# Fitting a nanobody to a putative transcriptional regulator

How does a binder grip a surface where greasy side chains lie among charged ones and exposed backbone? This site on a putative transcriptional regulator from Pseudomonadota mixes tryptophan, phenylalanine and leucine with lysine, arginine and glutamate. Covering the nonpolar groups is generally favorable, but polar groups that lose their water need new partners.

Target sequence: MNKNIDNNAKPCPLATSLSILGDKWTLLIIRDLIQGKRRYGDFASSDENIPTNILANRLKRLLEHELIAKQAYQTRPTRYEYVLTESGCELLPSIQALAKWGNDHFDCKQPPKWFFGLTIKELKNKE

Starting nanobody sequence: EVQLLESGGGEVQPGGSLRLSCAASGFTFGGNEMSWYRQAPGKQREWVSIIIPFGVAFYAESVKGRFTISRDNAKNTLYLQMSSLRAEDTAVYYCARPKGWLWYEPTEDDLYWGQGTLVTVKP

In silico complex, binder last:
């Protein structure tokens, strides 16, 4: 008995997550948002030197999947910044787990003192 | 140009309280993490507390529950409220911020520093 096409077409949860997040840059943009970067220029000036066309594309994809949102921070002219949504904040434990695995298995610089102690609740209650 | 100026130090009795201030200029204050460090006589400078851009605070174990970091973005001022002070809290206190965005534990050369304010807790 053949499973229907919808069931066979759906990827596993990890494959689904990677279809959104599974490149060099997307989780680094989310990392930068967790640290407090909010504006295009902040992301563009990161140490990883993300190319501008890739940065623009990844921000668009994150918006489309509602992991980030634009919000106005200025009028006259209106200017926007990017913030994590509640859904985007829920990626924090996954990013912490990947960073911990990398730190435990490779020679990496130590992350900031606060990073592994930050909680989803704290990230969602930002001022 | 980044400038940091601490104030509010002085002498107190054990169990007393002080509030330190750090006046900041030359950058967008609310978009930066800010830290307090201290240096006791004859010792290396040690981290005390940090507040990250969205207001979450973290503390060294030795001061947790006694010290509170906060900031007023409208006044570009960082604060450290110290209570239940002990003799071992005697130190020059410095505010600091990273020179850039750092995804690693900063060294002293990675930070802008204030000039420091002396806190003396009498024996």
């Amino acid at each position: 008995m053949n499973k229907n096409i919808d069931n066979n077409a759906k990827p596993c949860p990890l494959a689904t997550s990677l279809s959104i997040l599974g490149d060099k840059w997307t989780l680094l943009i989310i990392r930068d948002l967790i640290q407090g970067k909010r504006r295009y220029g902040d992301f563009a000036s990161s140490d990883e030197n993300i190319p501008t066309n890739i940065l623009a594309n990844r921000l668009k994809r994150l918006l489309e999947h509602e992991l980030i949102a634009k919000q106005a921070y200025q009028t006259r002219p209106t200017r926007y910044e990017y913030v994590l949504t509640e859904s985007g904040c829920e990626l924090l434990p996954s990013i912490q787990a990947l960073a911990k695995w990398g730190n435990d298995h490779f020679d990496c610089k130590q992350p900031p003192k606060w990073f592994f102690g930050l909680t989803i609740k704290e990230l969602k209650n930002k001022e | 140009e980044v400038q940091l100026l601490e104030s509010g130090g002085g002498e107190v009795q054990p169990g007393g309280s002080l509030r330190l201030s750090c006046a900041a200029s030359g950058f967008t204050f609310g978009g930066n993490e800010m830290s307090w460090y201290r240096q006791a006589p004859g010792k290396q400078r040690e981290w005390v507390s940090i507040i990250i851009p969205f207001g979450v605070a973290f503390y060294a174990e030795s001061v947790k529950g006694r010290f509170t970091i906060s900031r007023d973005n409208a006044k570009n001022t960082l604060y450290l409220q110290m209570s239940s002070l002990r003799a071992e809290d005697t130190a020059v206190y410095y505010c600091a911020r990273p020179k850039g965005w750092l995804w690693y534990e900063p060294t002293e050369d990675d930070l802008y520093w204030g000039q420091g304010t002396l806190v003396t807790v009498k024996p």

All structures and binding effects here are computed, not measured. Residues are numbered sequentially along each chain, without an antibody numbering scheme. Substitutions are always in the binder, and each design is made from the best one so far, called the template.

In the starting model, the binder's CDR2 loop lies against target Ile34, Gly36, Trp114 and the C-terminal stretch. CDR3 covers target Arg31, Gln35 to Lys37, and much of the segment from Lys109 to Phe115. Binder Glu105 forms a salt bridge with target Lys113, which also rests against the binder's framework Trp47.

## Around target Gln35 and Trp114

After Leu102Tyr, does binding to the target go down? No, it is predicted to stay level. This CDR3 residue hydrogen-bonds to target Gln35 through its backbone, and tyrosine keeps that bond. A main-chain contact plausibly cares little which of these side chains is attached. The template keeps leucine.

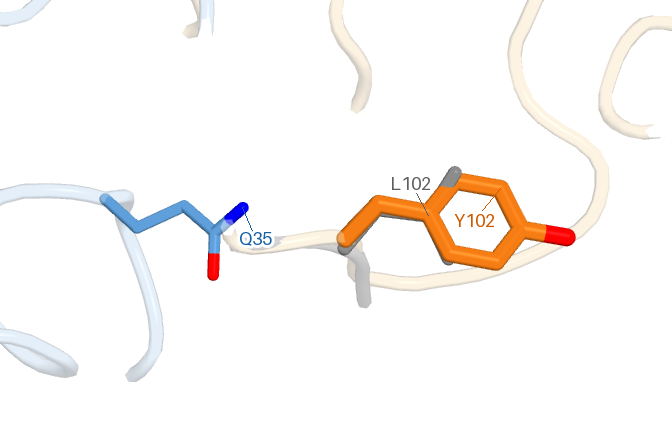
Leu102Tyr beside target Gln35, with the old side chain in gray, the new one in orange and the target in blue. Here and below, any dashes link polar atoms that lie close in one sampled model; only those that persist from model to model count as bonds in the text.

Does Gly30Ser + Asn32Gly make the nanobody a less effective binder? No, it is modelled as about equally effective. Neither CDR1 position holds a lasting contact with the target before or after, so there seems little to gain or lose. Neither substitution is kept.

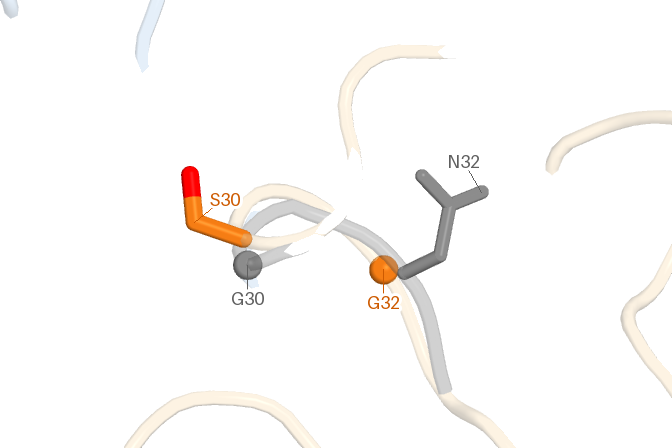
Gly30Ser + Asn32Gly, with no target residue near enough to be drawn.

Would you expect Ile50Leu + Leu102Arg to help the binder engage the target? No, the prediction is that it hinders engagement severely. In the template, CDR2 Ile50 only grazes target Trp114, while binder Leu102 makes its backbone bond to target Gln35. The new design cannot be placed reliably, so there are no new contacts to read. Arginine might be unwelcome near the target's basic residues, or leucine might disturb CDR2, but the effects cannot be separated. Both are dropped.

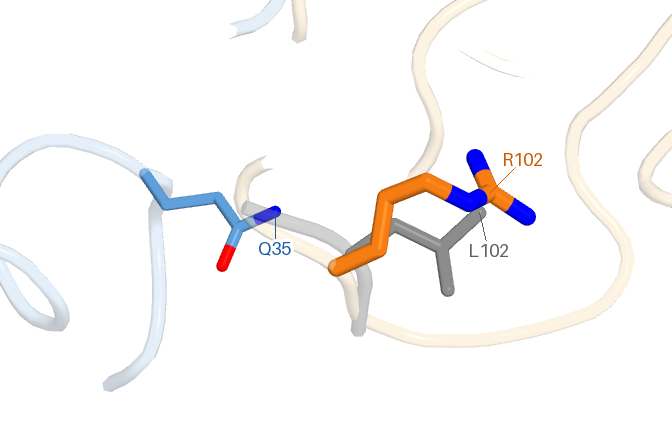
Leu102Arg beside target Gln35.

What does Glu33Ile do for binding? It impairs predicted binding. Glu33 in CDR1 brushes target Gln35 and Trp114, whereas isoleucine settles against Trp114. Added nonpolar contact would ordinarily look useful, so the contacts do not explain this loss. Glutamate stays.

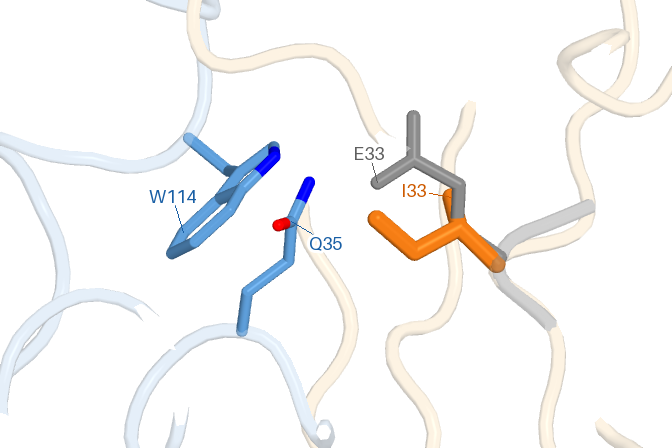
Glu33Ile with target Gln35 and Trp114.

## Binder positions 53, 54 and 103

Does binding fall after Phe54Glu + Trp103Tyr? Yes, it is predicted to fall sharply. CDR2 Phe54 lies against target Ile34, Leu123 and Lys126, with a main-chain hydrogen bond to Glu127. CDR3 Trp103 nestles among target Arg31, Gln35, Pro112, Trp114 and Phe115, and hydrogen-bonds to Gln35. With both replaced, no trustworthy arrangement of the complex emerges. Disturbing nonpolar packing in both loops may be too much, though neither substitution can be blamed alone. The template is unchanged.

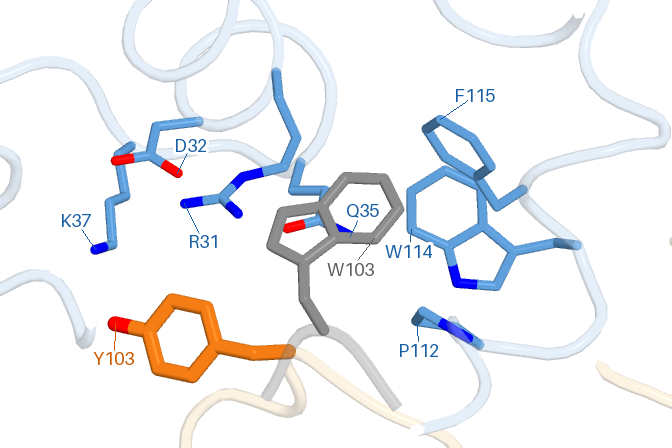
Trp103Tyr among target Arg31, Gln35, Pro112, Trp114 and Phe115.

Does Phe54Gln render the binder less effective? No, it is predicted to be more effective. Glutamine gives up the ring's packing and the main-chain bond to target Glu127, and instead hydrogen-bonds to the backbone of target Ile34. An amide suits exposed backbone, but simply removing a bulky ring may matter as much. This design becomes the template.

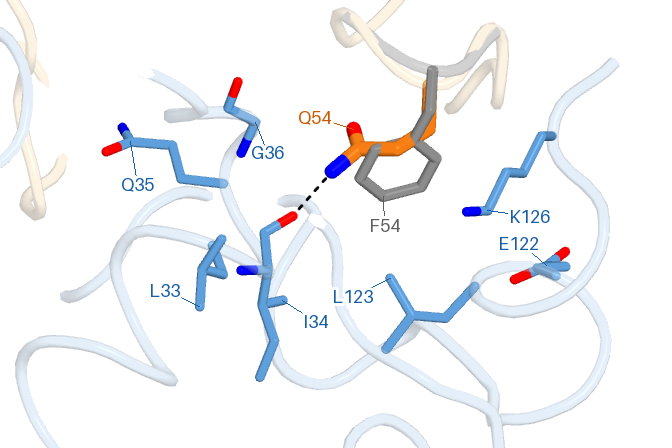
Phe54Gln with target residues including Ile34, Leu123 and Lys126.

Should Trp103Leu help the binder engage? No, it is expected to hinder engagement. Leucine still reaches target Arg31 but loses Gln35, Pro112, Trp114 and Phe115. Binder Trp101 and Leu102 also let go of target Gln35, although binder Tyr104 gains contact with target Gln110. A smaller, branched side chain apparently cannot fill this pocket or steady the surrounding loop. Leucine is not adopted.

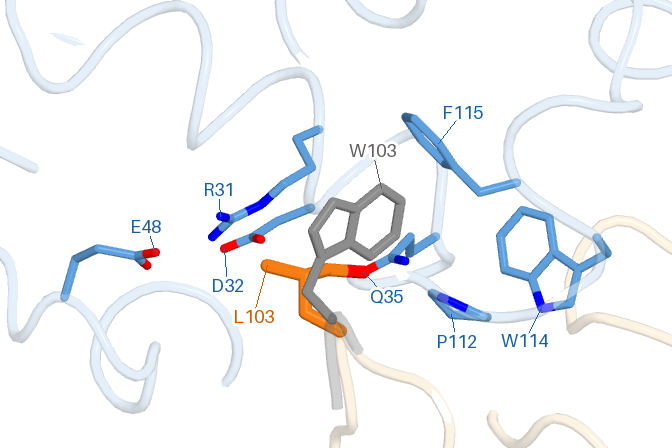
Trp103Leu among target Arg31, Gln35, Pro112, Trp114 and Phe115.

How does Pro53His + Trp103Phe affect binding? It improves computed binding. In CDR2, proline merely rests on target Gly36, while histidine keeps that contact, hydrogen-bonds to the glycine's backbone and reaches target Arg38. In CDR3, phenylalanine retains target Arg31, Pro112 and Phe115 but loses Gln35 and Trp114. Histidine may add a polar anchor while the smaller ring fills enough of the pocket, but the credit belongs to the pair. Both join Gln54 in the template.

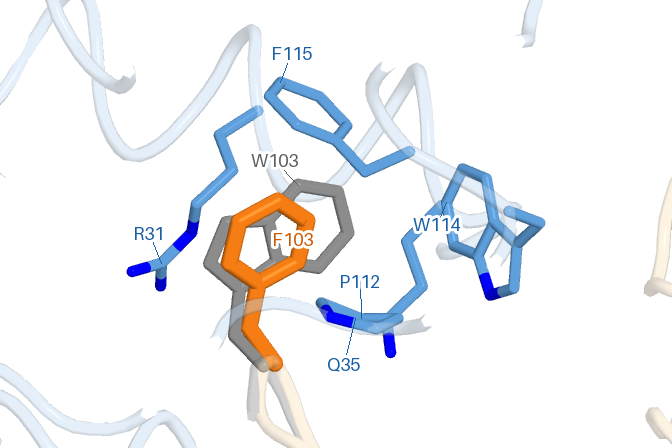
Trp103Phe with target Arg31, Gln35, Pro112, Trp114 and Phe115.

## CDR3 at target Lys109 and Lys37

After Tyr104Leu, does binding weaken? No, it stays about level in the prediction. Either side chain lies against target Lys109, suggesting that this contact needs no aromatic ring. Binder Phe103 also picks up target Gln35 and Trp114, without a clear benefit. The template keeps tyrosine.

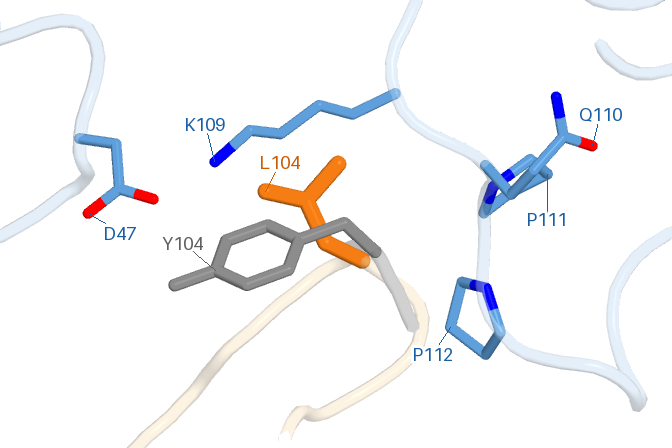
Tyr104Leu near target Asp47 and Lys109 to Pro112.

Does Trp101Asn leave the binder less effective? Yes, it is modelled as less effective. This CDR3 tryptophan spreads across target Gln35, Gly36, Lys37 and Asp42, while asparagine touches only Lys37. A short amide probably cannot replace the broad, flat face of the indole ring. Tryptophan is retained.

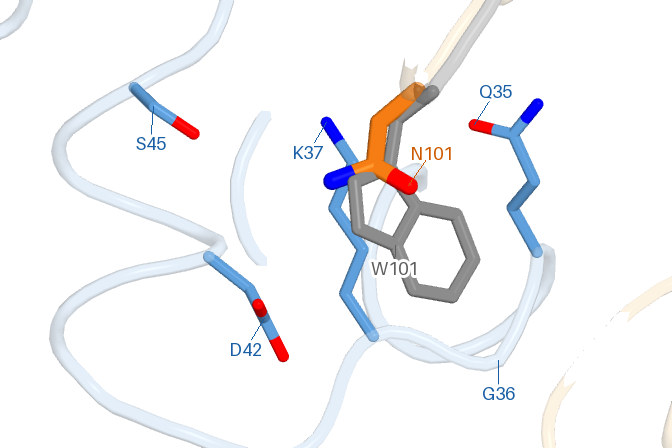
Trp101Asn with target Gln35, Gly36, Lys37, Asp42 and Ser45.

## CDR2 and the aromatic residues of CDR3

Would you expect Gln54His to help engagement? No, predicted engagement seems unaffected. Histidine preserves the hydrogen bond to the backbone of target Ile34, adds packing against target Leu118 and Leu123, and makes a main-chain bond to target Glu127. These extra contacts bring no evident advantage, so the substitution is not carried forward.

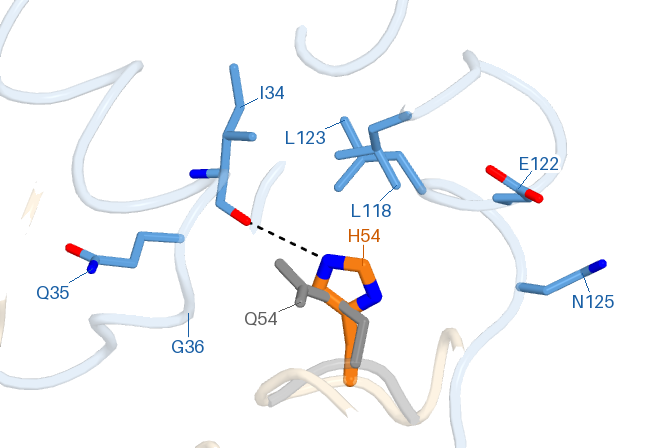
Gln54His with target residues including Ile34, Leu118 and Leu123.

What is the effect of Val56Gln on binding? It is predicted to impair it. Valine in CDR2 sits against target Leu118 and Glu122, and glutamine keeps only Glu122. The likely cost is the lost fit between a compact hydrocarbon side chain and the target's leucine. Valine stays.

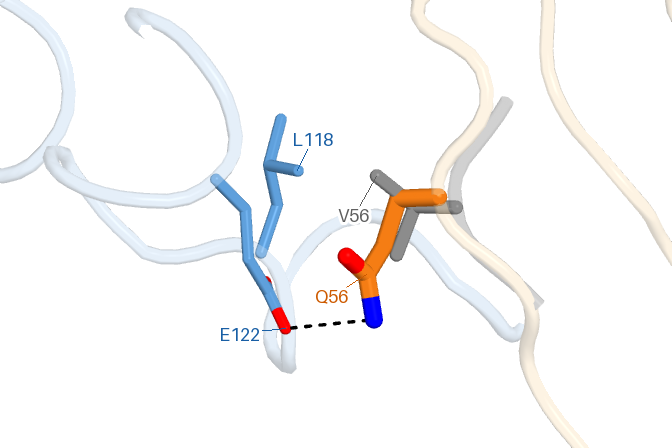
Val56Gln beside target Leu118 and Glu122.

Does binding go down after Trp101Tyr? Yes, computed binding goes down. Tyrosine holds on to target Gln35 and Lys37 but loses Gly36 and Asp42. Taken with the asparagine result, this suggests that the position needs the full breadth of tryptophan, and that being aromatic is not enough. The template stands.

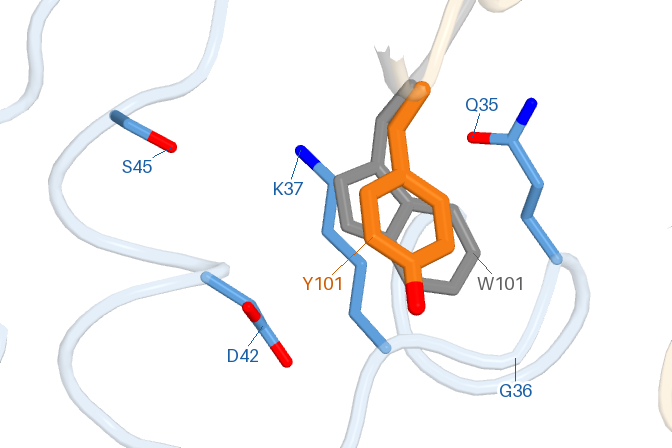
Trp101Tyr with target Gln35, Gly36, Lys37, Asp42 and Ser45.

Does Phe58Ile + Tyr104Asn make the binder less effective? Yes, according to the prediction. CDR2 Phe58 covers target Trp114 and Gly117, while isoleucine reaches only Trp114. Binder Asn104 still touches target Lys109, as tyrosine does. Glycine lets a flat ring lie close to the backbone, so losing that fit is a plausible cause, though the asparagine may contribute too. Neither is kept.

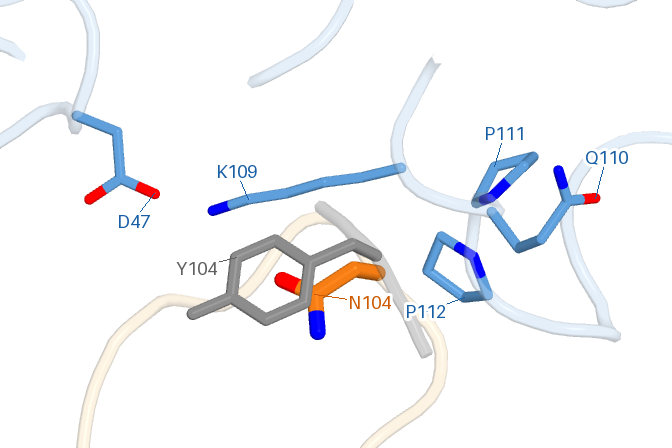
Tyr104Asn near target Asp47 and Lys109 to Pro112.

Should Gln54Ile help the binder engage the target? No, modelled engagement is about the same. Isoleucine loses the hydrogen bond to target Ile34, but leans on target Leu123 and forms a main-chain bond to target Glu127. Meanwhile, binder His53 gains hydrogen bonds to the backbone of target Ile34 and Gln35, and rests against Gln35. This neighbor may be compensating, which would explain how a nonpolar residue matches a polar one. The template does not change.

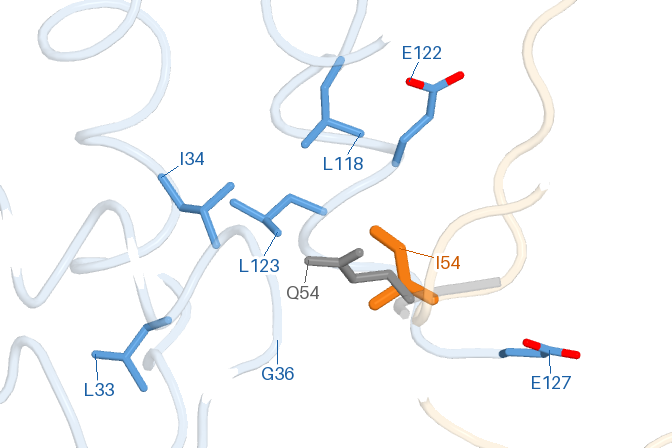
Gln54Ile with target residues including Ile34, Leu123 and Glu127.

What does Phe58Val + Phe103Tyr do to binding? It greatly impairs predicted binding. Valine keeps target Trp114 but loses Gly117. Tyrosine leaves the pocket of target Arg31, Pro112 and Phe115 to lie against Lys37, Ser46 and Asp47, hydrogen-bonding to Lys37.

The rest of the interface shifts too. Binder Gln54 loses its bond to target Ile34, and binder Trp101 and Leu102 lose target Gln35. Binder Trp47, Gln54 and Tyr104 gain contacts with target Trp114, Arg38 and Gln110, respectively. The added hydroxyl may suit the pocket poorly, but tyrosine at 103 is never tested alone. Both substitutions are discarded.

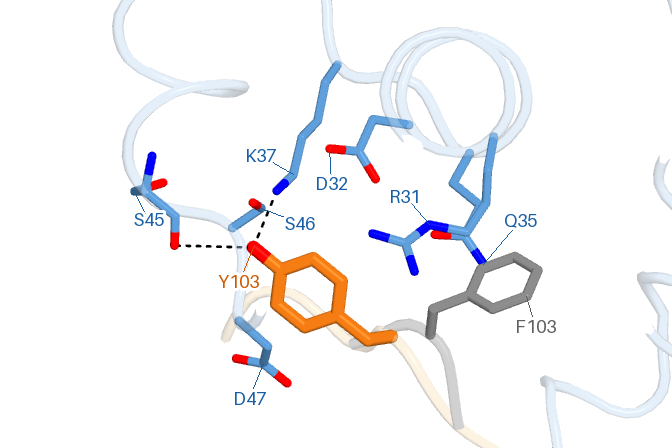
Phe103Tyr with target residues including Arg31, Lys37, Ser46 and Asp47.

After Gln54Asn, does binding go down? No, it is predicted to go up instead. Shorter by a methylene group, asparagine trades the bond to target Ile34 for hydrogen bonds to the backbone of target Glu122, Leu123 and Asn125. It also lies against Asn125 and bonds to it through its own backbone. Binder His53 gains contact with target Gln35 and binder Val56 with target Asn125, while binder Phe58 loses target Gly117. The short amide seems well placed to cap the end of the target's last helix, where backbone groups lack partners. This design becomes the template.

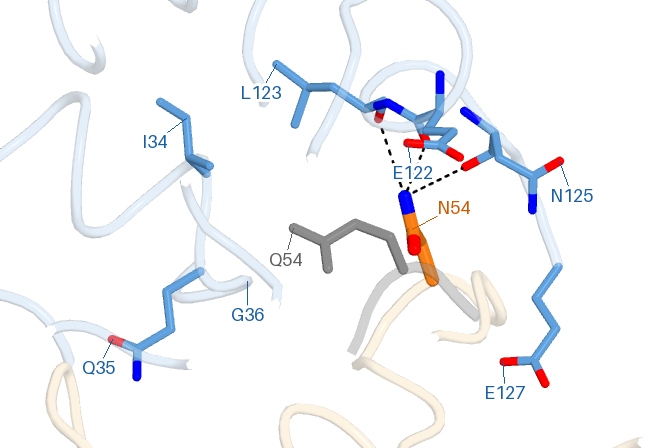
Gln54Asn with target residues including Ile34, Glu122, Leu123 and Asn125.

## The whole interface

The best design overall carries Pro53His + Phe54Asn + Trp103Phe. It is predicted to bind far better than the starting nanobody, and its interface is modelled with confidence.

Final sequence: EVQLLESGGGEVQPGGSLRLSCAASGFTFGGNEMSWYRQAPGKQREWVSIIIHNGVAFYAESVKGRFTISRDNAKNTLYLQMSSLRAEDTAVYYCARPKGWLFYEPTEDDLYWGQGTLVTVKP

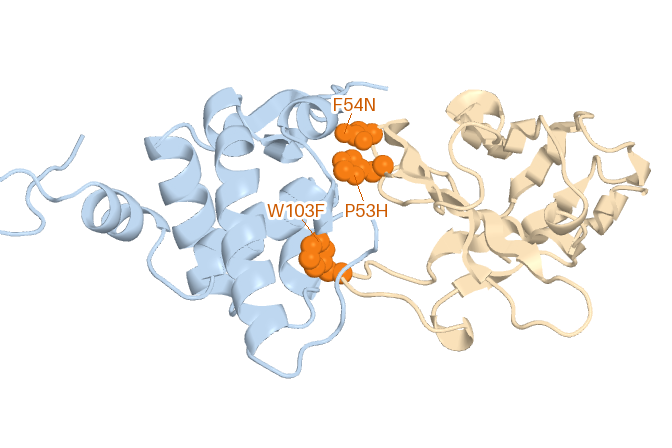
The final complex, with the target in pale blue, the binder in pale orange and the side chains that differ from the start as orange spheres.

In CDR3, the predictions favor tryptophan at 101, spanning target Gln35 to Lys37 and Asp42, and phenylalanine or tryptophan at 103, in the pocket of target Arg31, Pro112 and Phe115. Binder positions 102 and 104 each accept leucine or tyrosine. Binder Glu105 holds target Gln110 and Lys113, and framework Arg71 and Asn73 meet target Glu127 in the final model, though none of these binder residues is varied.

In CDR2, the predictions favor side chains that bond to exposed target backbone: histidine at 53, tested only alongside Phe103, and asparagine at 54. Glutamine, histidine and isoleucine at 54 perform about alike, so geometry probably matters more than polarity alone. Nearby, they favor compact valine at 56 and, less certainly, phenylalanine at 58, which joins binder Ile50 and Ile52 around target Trp114.

The predictions argue against shrinking binder Trp101, or placing leucine at 103, glutamine at 56 or isoleucine at 33. Tyrosine at 103, smaller aliphatic residues at 58, glutamate at 54 and arginine at 102 also call for caution, although each appears only alongside another substitution. Overall, the favored binder lays broad rings on the target's packing surfaces and offers well-placed hydrogen bonds to its open backbone.